Client: The target is single-stranded DNA-binding protein from Hyphomicrobiales: MPNHASATLIGHLGRDPETRATQSGTMITTTSIAVSTGYGNNKKTTWWNLIAFDKTGEAMVNFLKKGDAAMFIGEPALREWKDKDDTNRQTLELTVQRMVLLGGKDDQPADTRKTTAPVAKKANEDAPFDDEIPF

The starting nanobody, with each chain numbered sequentially, is: QVQLQESGGGLVQAGGSLRLSCAASGSTLSIIYMGWYRQAPGKEREFVAGIVYYRYTRYADSVKGRFTISRDNDTVYLQMNSLKPEDTAVYYCAAEVWRDFRDLTVDNYWGQGTQVTVSS

Structure prediction before any mutation:
Amino acid sequence: MPNHASATLIGHLGRDPETRATQSGTMITTTSIAVSTGYGNNKKTTWWNLIAFDKTGEAMVNFLKKGDAAMFIGEPALREWKDKDDTNRQTLELTVQRMVLLGGKDDQPADTRKTTAPVAKKANEDAPFDDEIPF
Amino acid sequence: QVQLQESGGGLVQAGGSLRLSCAASGSTLSIIYMGWYRQAPGKEREFVAGIVYYRYTRYADSVKGRFTISRDNDTVYLQMNSLKPEDTAVYYCAAEVWRDFRDLTVDNYWGQGTQVTVSS
């Protein structure tokens, strides 16, 4: 019988992608993504771990950093593992099959600003820039 | 802790087949990688085949097309076909446990090995 699960996630990375090789030389790249739904007091953010292999992970390292927006399509799973205290843990994971860059932006906020061609006029709008979702 | 126990080795004539098994026990929930390595007398241990999760496989060039790795739960298998005398070695099972991916800490475990001897 056929079986299939797929998920599409759009959100912002929680950390820079990082890569490690297994003993066989397979490269595993991981990061996290915050996916928010809802509005106002009903806003809910769900964190997913992203896992990618070989060339897919290389692309993530090359094109993405903490805070960037992106879309990922892949296979969802709930990974079970035990921590140092032998306590069971569960992590929501996506094994990435496809990545789509959503533009490099930063509207994050805390650090202000950015401007393209400041004119020679007064402008104190370097604002802001970017209320974004720094993490 | 994870313990690994290999089985299935033995003596076989060239051109024959053997199937190795390696069962993992203990704290196995976080085993991400299992693989096979071999060491012939007087040589360094070398990679043979590996599998990440249950499907991302890699093979040494010397065994491609003849050997197949697979994994079912916490047991990994190595199907060895068209065996040659140069495949004679002690075969070791290995596992990597990856716990929290945020810190990328990996613990490595090895079995005690099983002898494969391929006669001419």
């Amino acid at each position: 019988m056929p079986n299939h699960a797929s998920a599409t996630l759009i959100g912002h990375l929680g950390r820079d992608p990082e890569t490690r090789a297994t003993q066989s030389g397979t490269m595993i790249t991981t990061t996290s993504i915050a996916v928010s739904t809802g509005y106002g007091n009903n806003k809910k953010t769900t964190w997913w771990n992203l896992i990618a292999f070989d060339k897919t992970g290389e692309a993530m390292v090359n094109f993405l950093k903490k805070g960037d927006a992106a879309m990922f399509i892949g296979e969802p799973a709930l990974r079970e593992w035990k921590d140092k205290d032998d306590t069971n843990r569960q992590t929501l994971e996506l094994t990435v099959q496809r990545m789509v860059l959503l533009g490099g932006k930063d509207d994050q906020p805390a650090d202000t600003r950015k401007t393209t061609a400041p004119v020679a006029k007064k402008a104190n709008e370097d604002a802001p820039f970017d209320d974004e979702i720094p993490f | 802790q994870v313990q690994l126990q290999e089985s299935g080795g033995g003596l076989v004539q060239a051109g024959g087949s053997l199937r190795l098994s390696c069962a993992a026990s203990g704290s196995t929930l976080s085993i991400i990688y299992m693989g096979w390595y071999r060491q012939a007398p007087g040589k360094e241990r070398e990679f043979v085949a590996g599998i990440v999760y249950y499907r991302y496989t890699r093979y040494a060039d010397s065994v491609k097309g003849r050997f197949t790795i697979s994994r079912d739960n916490d047991t990994v298998y190595l199907q060895m076909n068209s065996l040659k005398p140069e495949d004679t070695a002690v075969y070791y099972c290995a596992a990597e446990v990856w716990r929290d991916f945020r810190d990328l800490t990996v613990d490595n475990y090895w079995g005690q090995g099983t002898q494969v001897t391929v006669s001419s």

Consultant: Every structure and binding outcome here is a computational estimate, not a measurement.

Client: Which better describes the nanobody mutant Ile32→Asp/Arg102→Leu/Thr105→Glu: stronger than the starting design, or weaker?

Consultant: Neither; predicted binding is equivalent. These positions previously made little contact. Now Asp32 and Glu105 form salt bridges with target Arg79 and Lys84, while Leu102 nestles against target Arg15, Thr31 and Asn49. Contacts lost at target Thr22 and Thr26 may offset that. The starting design remains the incumbent.

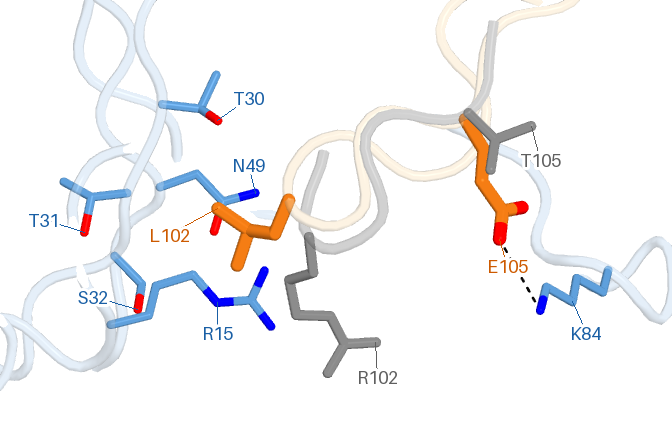
Arg102→Leu/Thr105→Glu near target Arg15, Thr31, Asn49 and Lys84, with old side chains gray, new ones orange and target residues blue. Only one of the repeated predictions is pictured each time, with dashes for its possible hydrogen bonds; a bond that most other predictions lack is treated as absent in the text.

Client: Val52→Leu/Tyr53→Leu binds about as well as the incumbent. True or false?

Consultant: False; it is predicted to bind far worse. Both original residues lay against target Phe53, and binder Tyr53 hydrogen-bonded to target Glu93, which leucine's side chain cannot do. The mutant has no reliable pose, so that explanation is tentative.

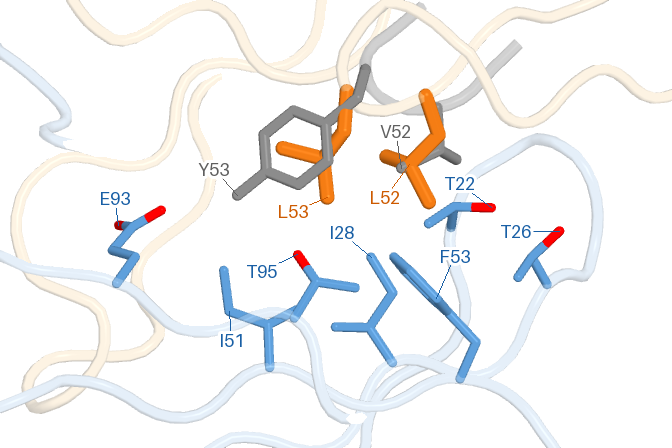
Val52→Leu/Tyr53→Leu near target Thr26, Phe53 and Glu93.

Client: Does Leu29→Phe/Val106→Ile reduce affinity?

Consultant: Yes, predicted affinity decreases. Phe29 keeps leucine's contact with target Glu80 but loses Lys82, and Ile106 only grazes target Arg20, where valine rested. Binder Trp98 and Arg99 also lose their backbone hydrogen bonds to target Arg79, so the extra bulk may unseat the CDR3 loop.

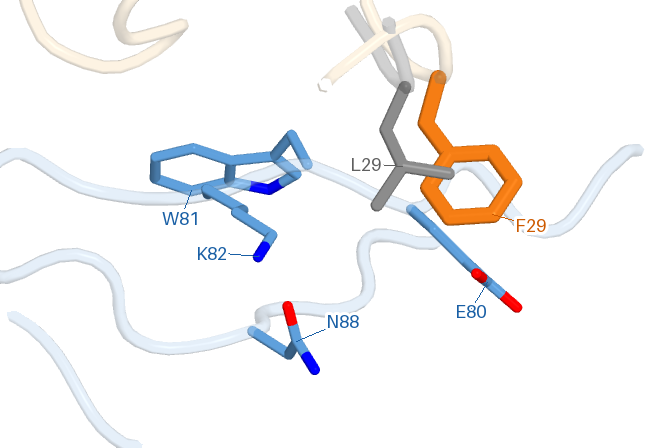
Leu29→Phe near target Glu80, Trp81 and Lys82.

Client: Rank Val52→Leu/Phe101→Ile/Arg102→Leu against the incumbent.

Consultant: The mutant is predicted to be stronger and becomes the incumbent. Leu52 keeps valine's contacts with target Thr26 and Phe53. Ile101 gives up target Arg79 but gains a backbone hydrogen bond to Thr30. Leu102 settles against target Arg15, Thr31 and Asn49, plausibly suiting that patch better than a positive charge near Arg15. Still, Leu102 appeared earlier without a net gain, so credit stays shared.

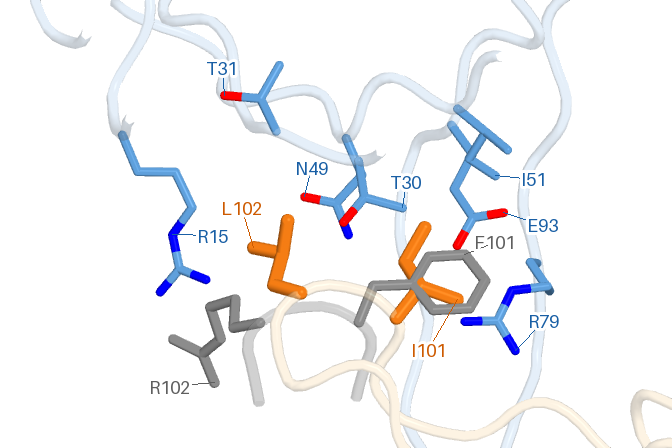
Phe101→Ile/Arg102→Leu near target Arg15, Thr30, Thr31, Asn49 and Ile51.

Client: Is binding lower or higher after Leu29→Tyr/Arg55→Leu/Glu96→Ser?

Consultant: Much lower in the prediction. Leu29 touched target Glu80 and Trp81, Arg55 paired with target Glu75, and Glu96 hydrogen-bonded to the backbone of target Gln23. Serine may be too short for that bond, but no dependable pose emerges to identify the cause.

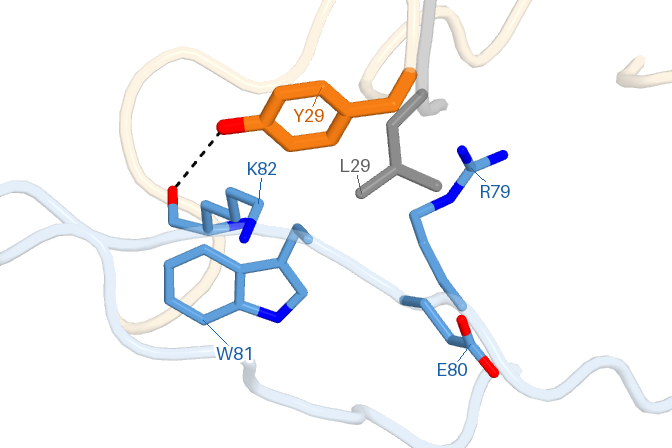
Leu29→Tyr near target Glu80, Trp81 and Lys82.

Client: After Ser30→Phe/Arg99→Tyr/Asn108→Thr, does binding go down?

Consultant: Yes, modelled binding drops sharply. Arg99 gripped the target's Arg79–Lys82 strand through hydrogen bonds and contact with Trp81; tyrosine hardly reaches it. Phe30 loses serine's hydrogen bond to target Arg79, while Thr108 still touches target Gln23. Rigid rings seem to fit poorly along this strand.

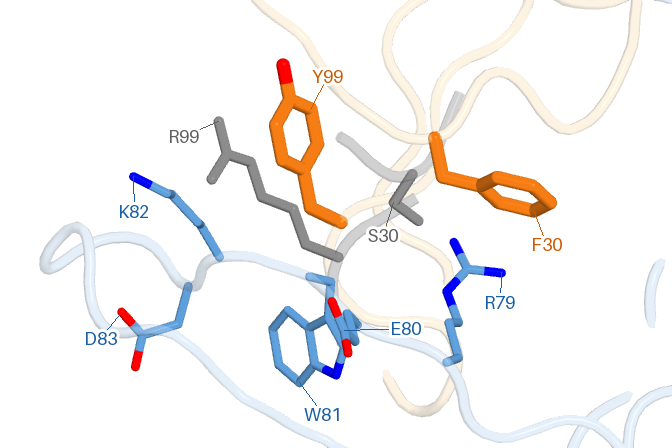
Ser30→Phe/Arg99→Tyr near target Arg79, Trp81 and Lys82.

Client: Is Arg55→Glu/Asp100→Glu/Asn108→Ser a stronger binder than the incumbent, or a weaker one?

Consultant: A weaker one, as predicted. Position 55 trades a salt bridge with target Glu75 for a like charge beside it, and repulsion is a plausible cost. Glu100 still rests on target Trp81, and Ser108 hydrogen-bonds to target Gln23, which asparagine only touched.

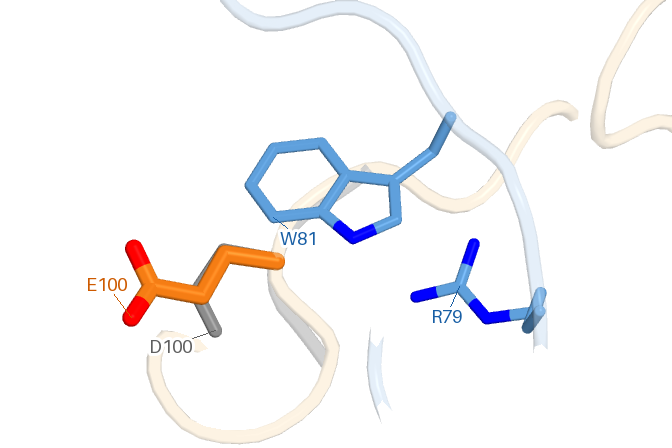
Asp100→Glu near target Arg79 and Trp81.

Client: Arg55→Ser/Trp98→Gln and the incumbent bind about equally. True or false?

Consultant: False; the mutant is predicted to bind far better and becomes the incumbent. Trp98 lay against target Ile28, Ile51 and Phe53. The smaller, polar Gln98 instead hydrogen-bonds to target Arg20 and keeps the backbone bond to Arg79. Ser55 makes no lasting contact, so the salt bridge to target Glu75 appears dispensable. Binder Tyr53 also bonds to target Glu93 again. Neither replacement can claim the gain alone.

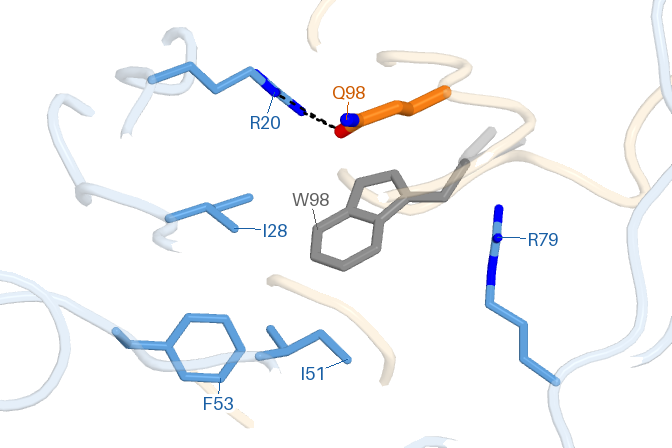
Trp98→Gln near target Arg20, Ile28, Ile51, Phe53 and Arg79.

Client: Does Arg58→Asn/Arg99→Asn/Val106→Ala reduce affinity?

Consultant: Yes, computed affinity falls steeply. Asn99 loses arginine's hydrogen bonds to the backbone of target Lys82 and Asp83, and Ala106 largely lets go of target Arg20. Asn58 bonds to target Thr26 instead of Ser24. All three side chains are shorter, so lost reach is a likely explanation.

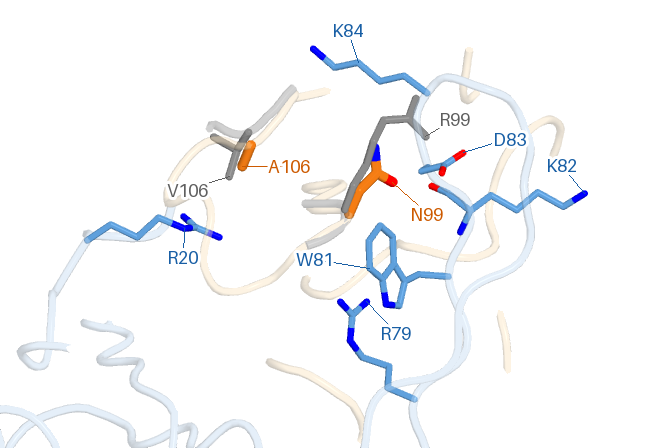
Arg99→Asn/Val106→Ala near target Arg20, Trp81, Lys82 and Asp83.

Client: Which binds more strongly, Tyr56→Arg/Arg58→Thr/Ala95→Gly or the incumbent?

Consultant: Neither; the predictions look equivalent, and the incumbent stays. Arg56 keeps tyrosine's contact with target Phe53 and turns its hydrogen bond with target Asp54 into a salt bridge. Thr58 switches from target Ser24 to Thr26, while position 95 stays peripheral. These look like even exchanges.

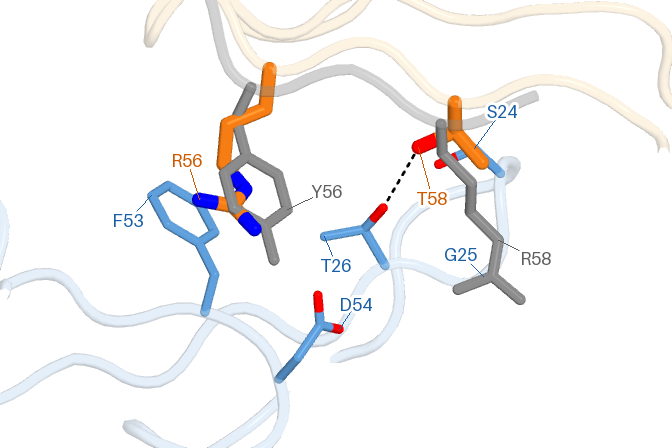
Tyr56→Arg/Arg58→Thr near target Ser24, Thr26, Phe53 and Asp54.

Client: Is binding lower or higher after Tyr56→Leu/Ile101→Gly?

Consultant: It is predicted to be far lower. Leucine cannot reproduce tyrosine's hydrogen bond to target Asp54, and glycine removes the side chain covering target Thr30 and Asn49. Either could matter, but the mutant's placement is too uncertain to tell.

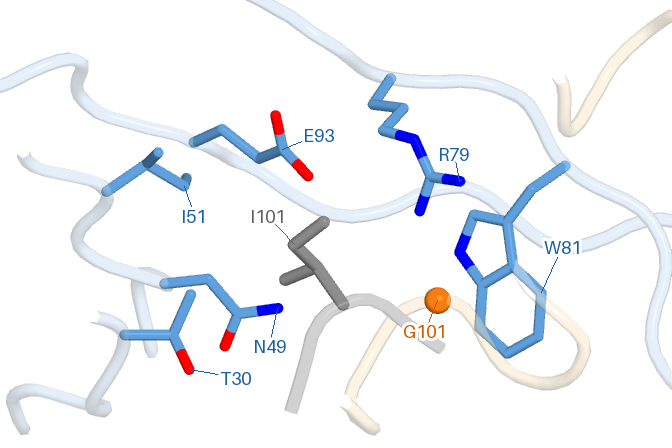
Ile101→Gly, laid onto the earlier design's pose, near target Thr30, Asn49 and Ile51.

Client: Does binding go down with Leu52→Val/Gln98→Trp/Ile101→Phe?

Consultant: Yes, it is expected to fall a long way. These restore three starting residues. Leu52 now spans target Thr22, Thr26, Ile28 and Phe53, whereas valine reaches only Phe53. Trp98 loses glutamine's hydrogen bond to target Arg20, and binder Glu96 loses its salt bridge there. Phe101 touches more of the target than isoleucine does, yet that does not rescue the mutant.

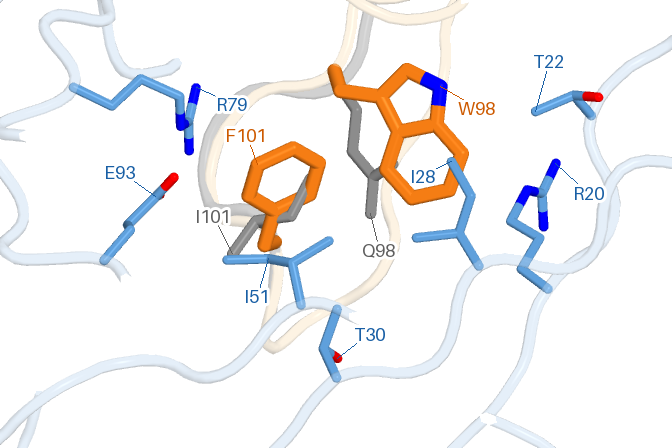
Gln98→Trp/Ile101→Phe near target Arg20, Ile28, Thr30, Ile51 and Arg79.

Client: Which describes Tyr53→Arg/Leu102→Tyr: stronger than the incumbent, or weaker?

Consultant: Far weaker, according to the prediction. Arg53 replaces tyrosine's hydrogen bond to target Glu93 with a salt bridge, but brings positive charge close to target Arg79. Tyr102 leaves leucine's patch at target Arg15, Thr30, Thr31 and Asn49 for Trp81, perhaps because its ring does not fit.

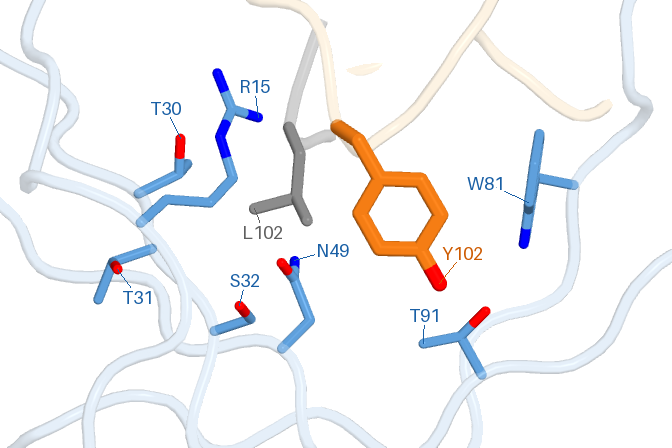
Leu102→Tyr near target Arg15, Thr31, Asn49 and Trp81.

Client: Ile32→Phe/Tyr56→Gly/Ala94→Ile binds about as well as the incumbent. True or false?

Consultant: False; its modelled binding is far worse. Gly56 abandons tyrosine's contacts with target Thr26, Phe53 and Asp54, and binder Tyr53 loses its bond to target Glu93. Phe32 and Ile94 turn glancing contacts with target Ile28 and Gln23 into closer ones, apparently without compensating.

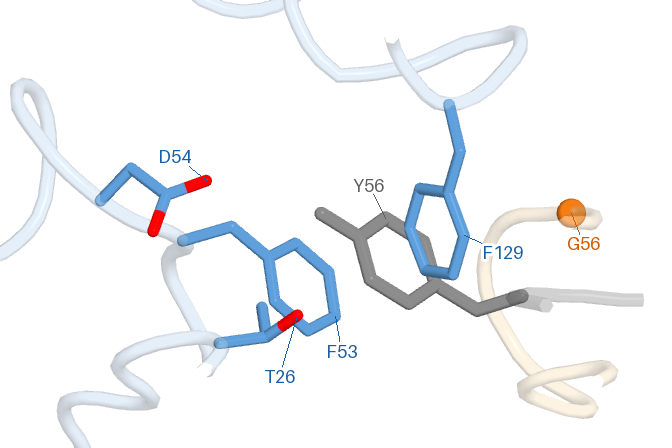
Tyr56→Gly near target Thr26, Phe53 and Asp54.

Client: Does Leu52→Ile/Ala94→Tyr/Leu102→Met reduce affinity?

Consultant: Yes, affinity is predicted to decrease. Ile52 and Met102 touch the same target residues as the leucines did. Tyr94 presses against target Gln23, which alanine scarcely reached, while binder Tyr33, Glu96 and Asn108 each lose a contact there. Crowding is a plausible cause.

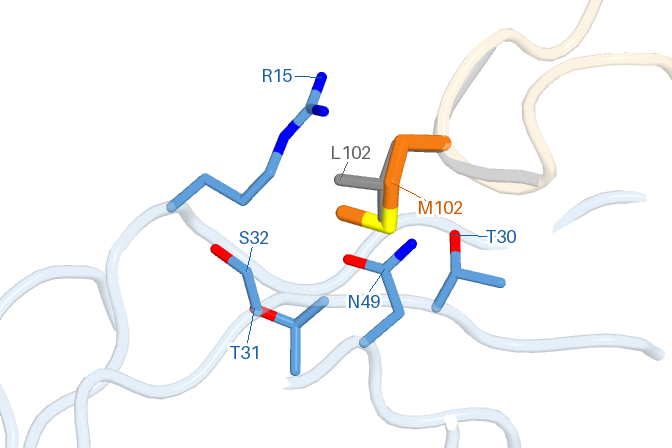
Leu102→Met near target Arg15, Thr30, Thr31 and Asn49.

Client: Which design is best overall?

Consultant: The incumbent, carrying Val52→Leu/Arg55→Ser/Trp98→Gln/Phe101→Ile/Arg102→Leu. It has a confidently modelled interface and is predicted to bind far better than the starting design.

Its sequence is: QVQLQESGGGLVQAGGSLRLSCAASGSTLSIIYMGWYRQAPGKEREFVAGILYYSYTRYADSVKGRFTISRDNDTVYLQMNSLKPEDTAVYYCAAEVQRDILDLTVDNYWGQGTQVTVSS

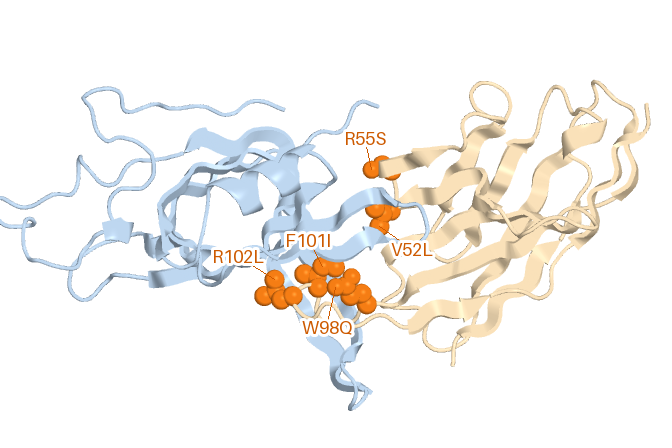
The whole final complex, with the target pale blue, the binder pale orange and side chains that differ from the start as orange spheres.

Client: What does this target want from a binder?

Consultant: The replacements came in groups, so preferences at single positions are inferences. The predictions favor medium-sized aliphatic side chains on two patches: binder Leu52 across target Thr22, Thr26, Ile28 and Phe53, and binder Ile101 and Leu102 around target Arg15, Thr30, Thr31 and Asn49.

They also favor polar groups with enough reach. Binder Gln98 and Glu96 engage target Arg20, Arg99 follows the target backbone from Arg79 to Asp83, and Tyr53 meets target Glu93. Binder position 56 suits tyrosine, or possibly arginine, able to cover target Phe53 while bonding to Asp54. Position 55 can be small and neutral.

They disfavor aromatic replacements at binder positions 29, 30, 99 and 102, bulk at 94 beside target Gln23, shortened side chains at 56 and 99, and like charges beside target Glu75 or Arg79. Extra salt bridges do not guarantee better predicted binding.